# Nanobody variants against the histidine kinase FilI

A phenylalanine on a surface loop stands out at this binding site on FilI, the methanogenesis regulatory histidine kinase of Methanothrix harundinacea. Around it lies a mix of hydrophobic, polar and charged side chains.

Target sequence: RDRLLSASAAASYSLLVNYDIDQIIIDVLQLLGEAVEADRAYIFENQTVDGEVLMSQRYEWTKGEVEPQINNPVLQSLPYHPDSSTFYEIISRGRPYVGLVKDLPESERAYLAPQGIVSILIVPIFVEDRLWGFIGFDDCHRERFWSNGEISVLQVAAGSIGGAFIR

Starting nanobody: DVQLVESGGGLVQPGGSLRLSCAASGFTFSRYHMGWFRQAPGKEREFIGAISESGGNTDYEVSEKGRFTISRDNSKNTLYLQMNSLRPEDTAVYYCAASKYWSEYYEYDYWGQGTLVTVSS

Predicted complex (target, then binder):
């Protein structure tokens, strides 16, 4: 926990003082991903096309030999499917989406399981009260448990990331 | 009707050990992750730890590491908490709970009534 608190503080500081947003975000993902011992950390950005909200992966960090997903075209302009999935409903209300992939609805398992994900944590990113996107963390090896303390620190980090994108 | 019934609480001396049981009925026990919580008088309920539906994974609050062990027997629909090296500050009502999610974040679906553990000379 102290590792995660220190990593979150360092990430927030880096986002405030540096000018190259793309490299800073990748460094932040690495810092947070290592602190929680995740296999992947990533950011998705939302876009609205003809009244429909779509999500696209924009940044990724991976640990070691974990298969990257940054070039996976399935993860670009992906609809949330709110009529058949609770994912959008949960994160649009500001709540994290968390658990084991095997425990999730089929609609989410269909695109999470092929990525090799066993346990997932998603924390929404809001900019000016709108769901801008989200930050996610994958464990591809273990049925990793996510505590309230970890989630709370990562929610603060998500707010700092949102603040950086305003700028 | 869903029931979670804790047992095994009682008076124990400091340094002693106690094993709590939680008998489950009215739902498919093997499909639920289970957790143990406790609440001391005048304090908020606190998380002790959790065990996955198969029993293959456990996670403990850092302060309880090494003293408490969670296990389950899905053939008996029973969850266990083995507590060692007990201290007066472990005095509390202990609760078991069941969740569909492997995380502390979501509210647990089912809760037991609790069993009192008193650690005193």
């Amino acid at each position: 926990r102290d590792r995660l608190l220190s990593a979150s503080a360092a990430a927030s500081y880096s986002l405030l003082v540096n000018y190259d947003i793309d490299q800073i975000i990748i460094d932040v993902l690495q810092l947070l991903g290592e602190a929680v011992e995740a296999d992947r950390a990533y950011i998705f950005e939302n876009q609205t096309v003809d009244g429909e909200v779509l999500m696209s992966q924009r940044y990724e960090w991976t640990k070691g030999e974990v298969e990257p997903q940054i070039n996976n075209p399935v993860l670009q302009s992906l609809p949330y499917h709110p009529d058949s999935s609770t994912f959008y409903e949960i994160i649009s209300r500001g709540r994290p989406y968390v658990g084991l992939v095997k425990d999730l609805p089929e609609s989410e398992r269909a695109y999470l399981a092929p990525q090799g994900i066993v346990s997932i944590l998603i924390v929404p990113i809001f900019v000016e009260d709108r769901l801008w996107g989200f930050i996610g963390f994958d464990d591809c090896h273990r049925e990793r448990f996510w505590s309230n303390g970890e989630i709370s620190v990562l929610q603060v980090a998500a707010g700092s990331i949102g603040g950086a994108f305003i700028r | 009707d869903v029931q979670l019934v804790e047992s095994g609480g009682g008076l124990v001396q400091p340094g002693g050990s106690l094993r709590l049981s939680c008998a489950a009925s009215g739902f498919t026990f093997s499909r639920y992750h289970m957790g143990w919580f406790r609440q001391a008088p005048g304090k908020e309920r606190e998380f002790i730890g959790a065990i996955s539906e198969s029993g293959g994974n456990t996670d403990y609050e850092v302060s309880e590491k090494g003293r408490f062990t969670i296990s389950r027997d899905n053939s008996k629909n029973t969850l266990y908490l083995q507590m060692n090296s007990l201290r007066p500050e472990d005095t509390a009502v202990y609760y078991c709970a069941a969740s569909k999610y492997w995380s502390e974040y979501y509210e647990y679906d089912y809760w037991g009534q609790g069993t009192l553990v008193t650690v005193s000379s």

The structures are modelled, and every effect on binding is a computed judgment of the interface rather than a measurement. Residues are numbered sequentially along each chain, not by an antibody scheme, which makes the phenylalanine target F145. Each step changes the parent, meaning the best nanobody so far, and is compared with it.

1. What does Y101M/W102Y/S103V do to CDR3? In the parent, Y101 only grazes target V98, while W102 rests on target L100, E143 and F145 and hydrogen-bonds to the E143 backbone. Binder S103 touches target V98 and bonds to the backbone of target W146. The variant ranks worse and cannot be placed reliably on the target. A smaller ring at 102 or the missing hydroxyl at 103 could be responsible, but the changes cannot be separated here.

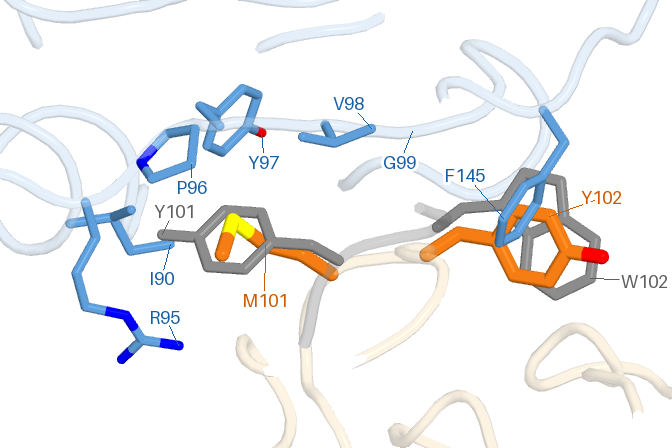
W102Y and Y101M near target P96, V98 and F145, with the parent overlaid on the variant's pose, old side chains in gray, new ones in orange and target residues in blue. These views use one predicted model apiece and draw its polar contacts as dashes; the text goes by what most predictions agree on, which may be fewer bonds.

2. Binder E53, in CDR2, forms a salt bridge with target K102 but lies near the like charge of target E143. Binder Y105, in CDR3, lies against target P96 and I151, and its backbone hydrogen-bonds to target N148. How does E53Q/Y105I fare? Predicted binding is far weaker, with no dependable pose. Glutamine cannot form a salt bridge and isoleucine lacks a flat ring, so either change may contribute.

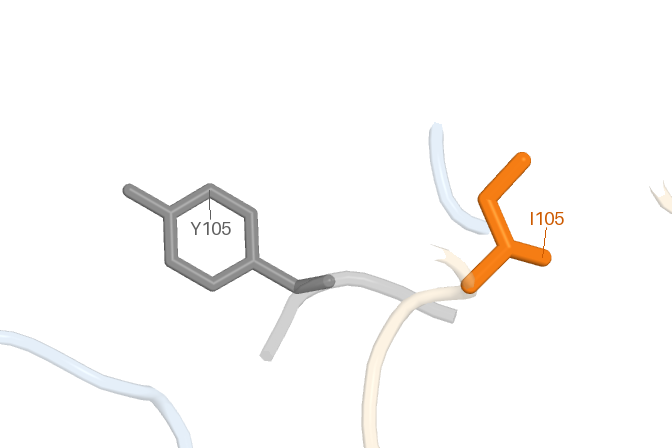
Y105I, with the parent overlaid on the variant's pose.

3. What follows from E53D/S103T/E104Q? Binder E53 pairs with target K102, and binder S103 meets target V98 and W146. In CDR3, E104 contacts target F145, S147 and N148 and hydrogen-bonds to the target backbone at W146 and N148. This design ranks far better and becomes the parent. D53 keeps the salt bridge, although it sits near both D103 and E143 of the target, and T103 keeps serine's contacts. Q104 still touches target F145 and N148 but loses the hydrogen bonds. These contacts do not explain so large a gain, and no single change can take the credit.

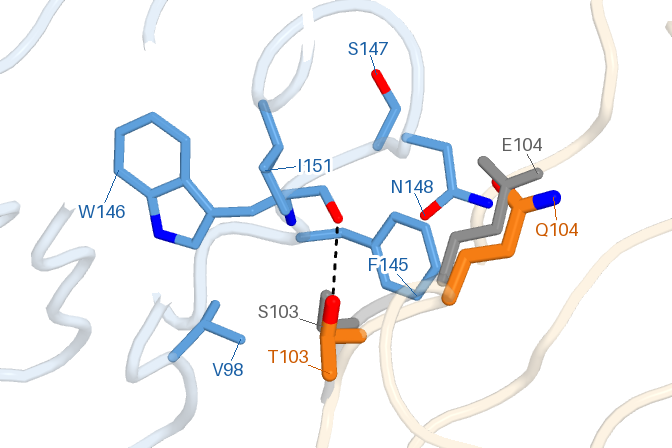
E104Q and S103T beside target V98, F145, W146, S147 and N148.

4. Binder Y105 covers target P96 and I151, with a backbone hydrogen bond to target N148. What is the effect of Y105T alone? The design ranks far worse, and its position on the target becomes uncertain. Threonine has a hydroxyl too, but it is probably too short to cover the hydrophobic surface that the tyrosine ring reaches.

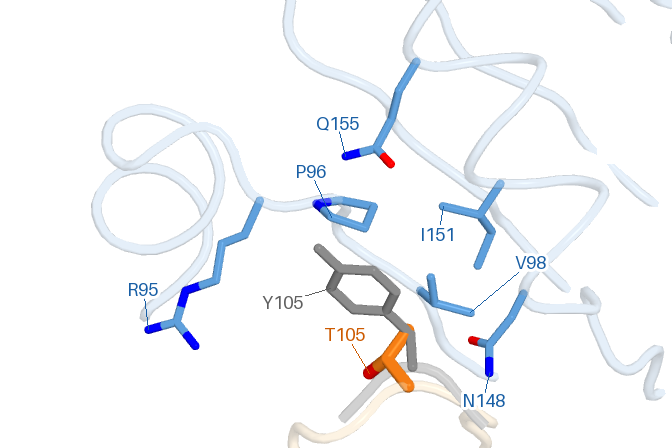
Y105T with target P96, V98, N148 and I151.

5. In CDR2, N57 hydrogen-bonds to target E143. What happens when N57R puts a positive charge beside that acid? Predicted binding is weaker. R57 bonds to the E143 backbone and forms no salt bridge. Elsewhere, binder D53 is no longer close to target E143, and binder T103 loses its bond to target W146. The long side chain may fit poorly and shift its neighbors, since opposite charges pair well only when the geometry allows.

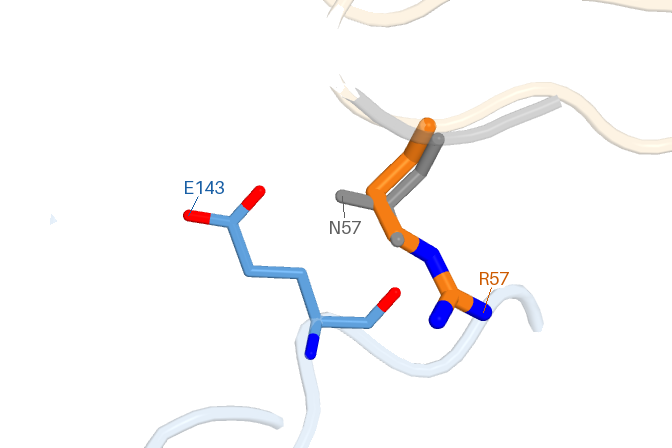
N57R next to target E143.

6. How does the interface respond to W102M, where the binder's tryptophan lies on target L100 and F145 and bonds to the backbone of target E143? The variant ranks far worse, and no trustworthy arrangement of the complex emerges. Methionine is hydrophobic but has neither the broad ring nor its NH donor, which suggests that a greasy side chain alone is not enough here.

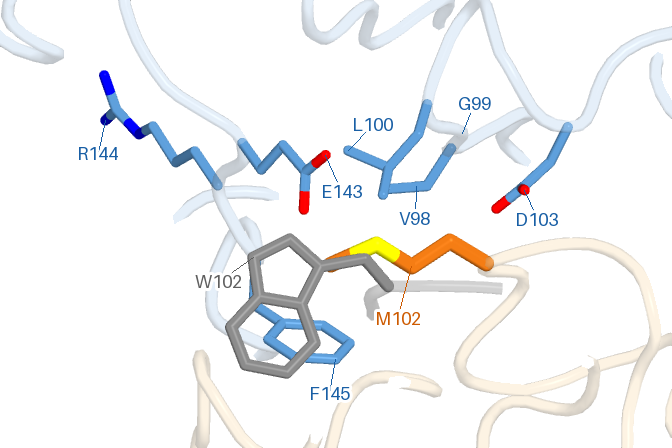
W102M among target V98, L100, E143 and F145.

7. Binder D53 pairs with target K102, binder Q104 touches target F145 and N148, and binder Y105 sits on target P96 and I151. Where does D53E/Q104E/Y105H rank? It comes out far worse than the parent, with a pose too uncertain to interpret. Returning 53 and 104 to glutamate may undo part of the gain from step 3, and the smaller, more polar histidine may suit the hydrophobic patch less well. Their shares of the loss are unknown.

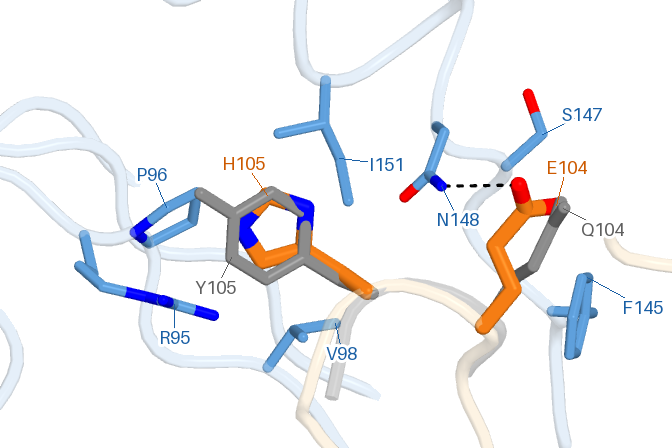
Y105H and Q104E with target P96, F145, S147, N148 and I151.

8. N57G removes the CDR2 side chain that hydrogen-bonds to target E143. Which way does predicted binding move? It becomes slightly weaker. G57 hardly reaches E143, but binder S52 picks up a hydrogen bond to it. That substitute bond may be why the cost is small.

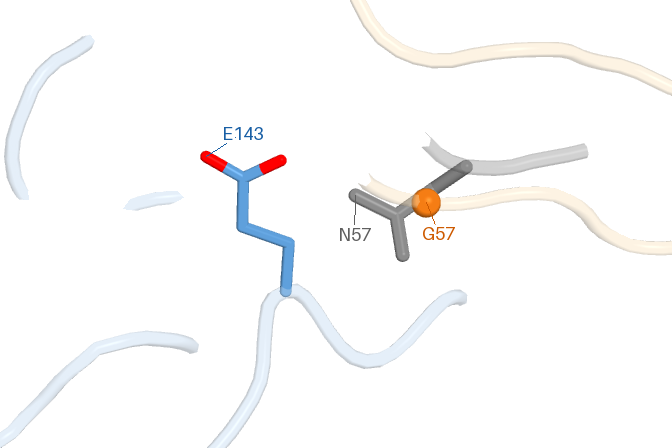
N57G next to target E143.

9. What about N57S, which replaces the same amide, bonded to target E143, with a small hydroxyl? The design ranks better, and S57 is carried forward in the new parent. Serine keeps a hydrogen bond to E143, so the contacts alone do not account for the difference. A plausible reading is that a short donor makes the bond with less crowding.

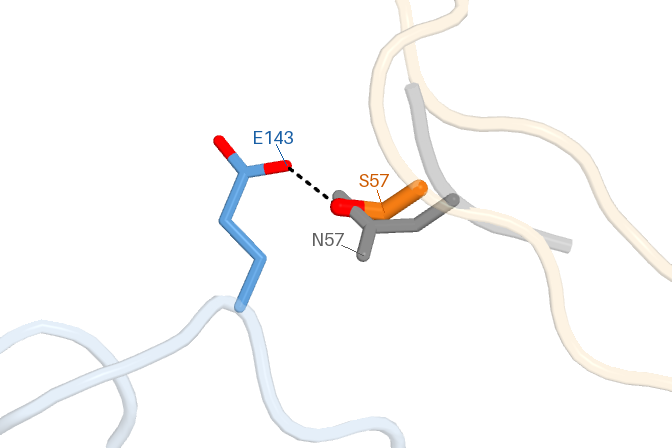
N57S next to target E143.

10. How does Y105W compare with the parent, whose tyrosine rests on target P96 and I151 and bonds through its backbone to target N148? It ranks worse. W105 keeps those contacts and also presses against target N148 and Q155. Binder H33 gains packing against target D103, binder Y101 reaches target L104, and binder W102 bonds to the backbone of target R144. However, binder S57 loses its bond to target E143. The larger ring may nudge the whole nanobody into a less favorable position despite the added contacts.

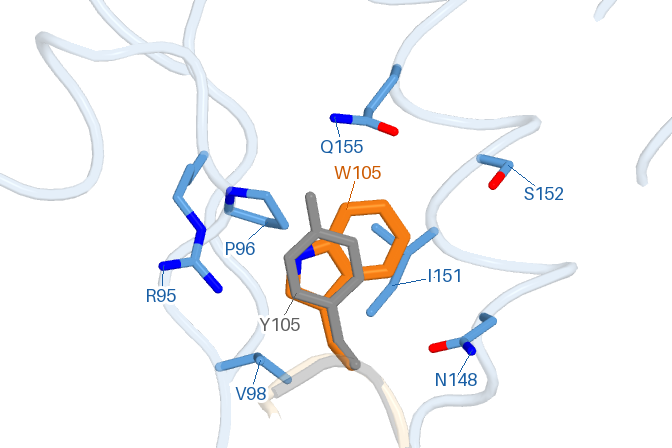
Y105W with target P96, N148, I151 and Q155.

11. Binder D59, in CDR2, sits against the ring of target F145. What comes of D59W? Predicted binding is far weaker, and the nanobody has no well-defined placement. With no reliable contacts to inspect, one possibility is that tryptophan's fused rings are too bulky for the space beside F145.

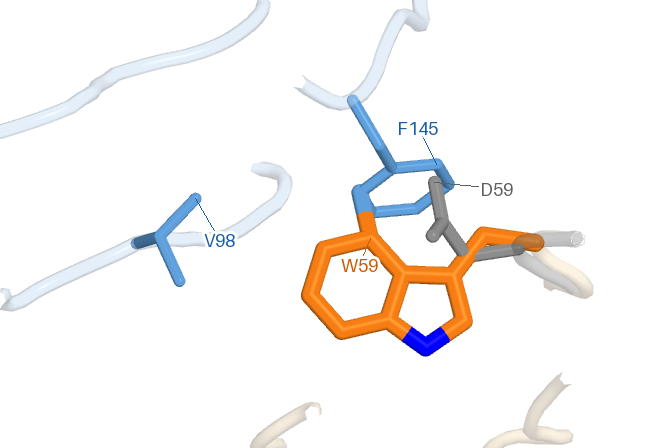
D59W near target V98 and F145, with the parent overlaid on the variant's pose.

12. And if D59R reverses the charge of that aspartate next to target F145? The result ranks far worse, again without a credible pose. A long, positively charged side chain may be hard to accommodate against a target loop that already carries R144.

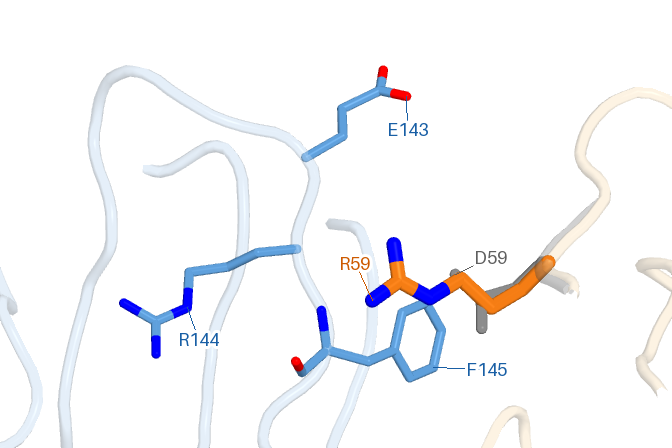
D59R near target E143, R144 and F145, with the parent overlaid on the variant's pose.

13. D59Y puts a phenol ring where the binder's aspartate touches target F145. How does it fare? Predicted binding is stronger, and this variant becomes the parent. Y59 lies against target F145 and extends to target S147. Binder Y101 gains contact with target D103, while binder A50 loses contact with F145. A single ring with a polar tip probably matches this phenylalanine and serine surface, without tryptophan's width or arginine's charge.

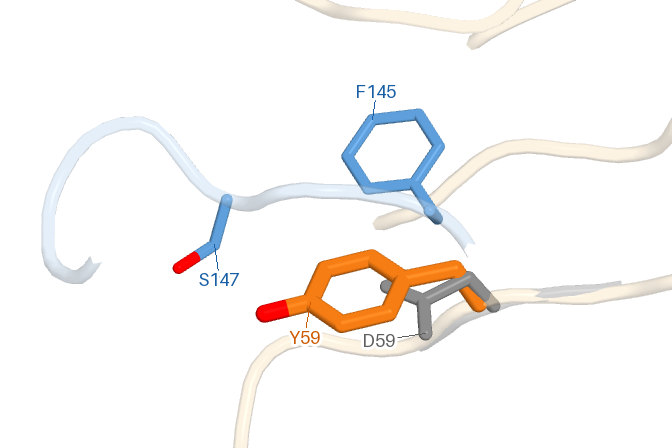
D59Y beside target F145 and S147.

14. Binder W102 contacts target L100, E143 and F145 and hydrogen-bonds to the E143 backbone. What does W102Q do? The design ranks far worse, and the modelled complex is unreliable. Glutamine can also donate a hydrogen bond, so this result, together with W102M, suggests that the large aromatic surface matters at this position.

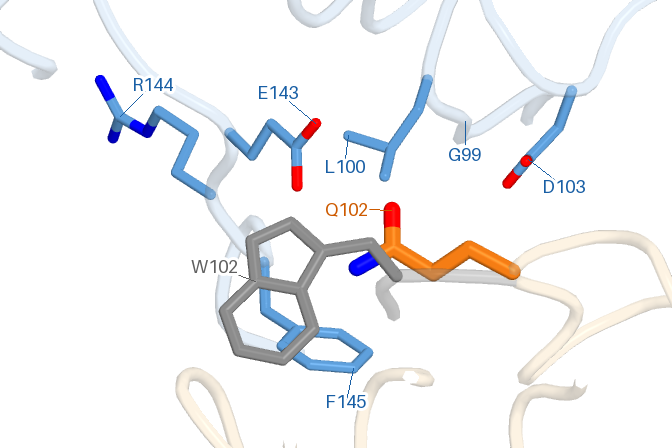
W102Q among target L100, D103, E143 and F145.

The best design overall is the one from step 13. It carries E53D/N57S/D59Y/S103T/E104Q and ranks far better than the starting nanobody, with a confidently predicted interface.

Final sequence: DVQLVESGGGLVQPGGSLRLSCAASGFTFSRYHMGWFRQAPGKEREFIGAISDSGGSTYYEVSEKGRFTISRDNSKNTLYLQMNSLRPEDTAVYYCAASKYWTQYYEYDYWGQGTLVTVSS

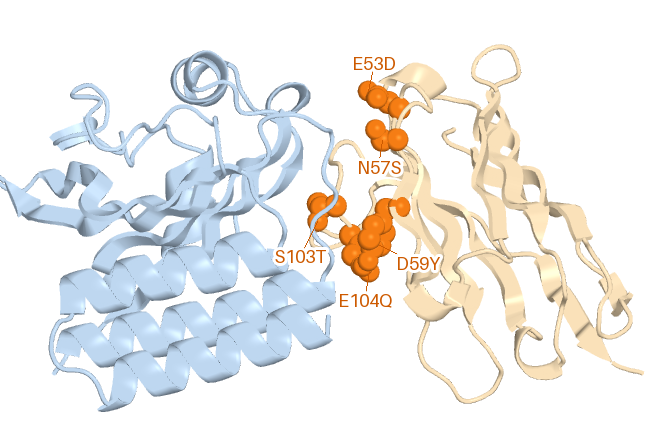
The whole final complex, with the target in pale blue, the binder in pale orange and the side chains that differ from the start as orange spheres.

The predictions favor a binder that surrounds target F145, here with framework F47, Y59 from CDR2, and W102 and Q104 from CDR3. The neighboring hydrophobic surface is covered by binder Y105, on target P96 and I151, and by binder T103 and Y106, on target V98. Binder Y106 also hydrogen-bonds to the target backbone, and binder H33 to target D103, although these two and F47 are never varied.

Among the side chains tried, the predictions prefer tryptophan at binder position 102, tyrosine at 59 and 105, and a short hydrogen-bonding serine at 57 facing target E143. They favor D53, T103 and Q104 as a set, with the aspartate holding a salt bridge to target K102. They argue against flexible replacements at 102, a smaller or larger residue at 105, arginine at 57 or 59, tryptophan at 59 and, mildly, glycine at 57.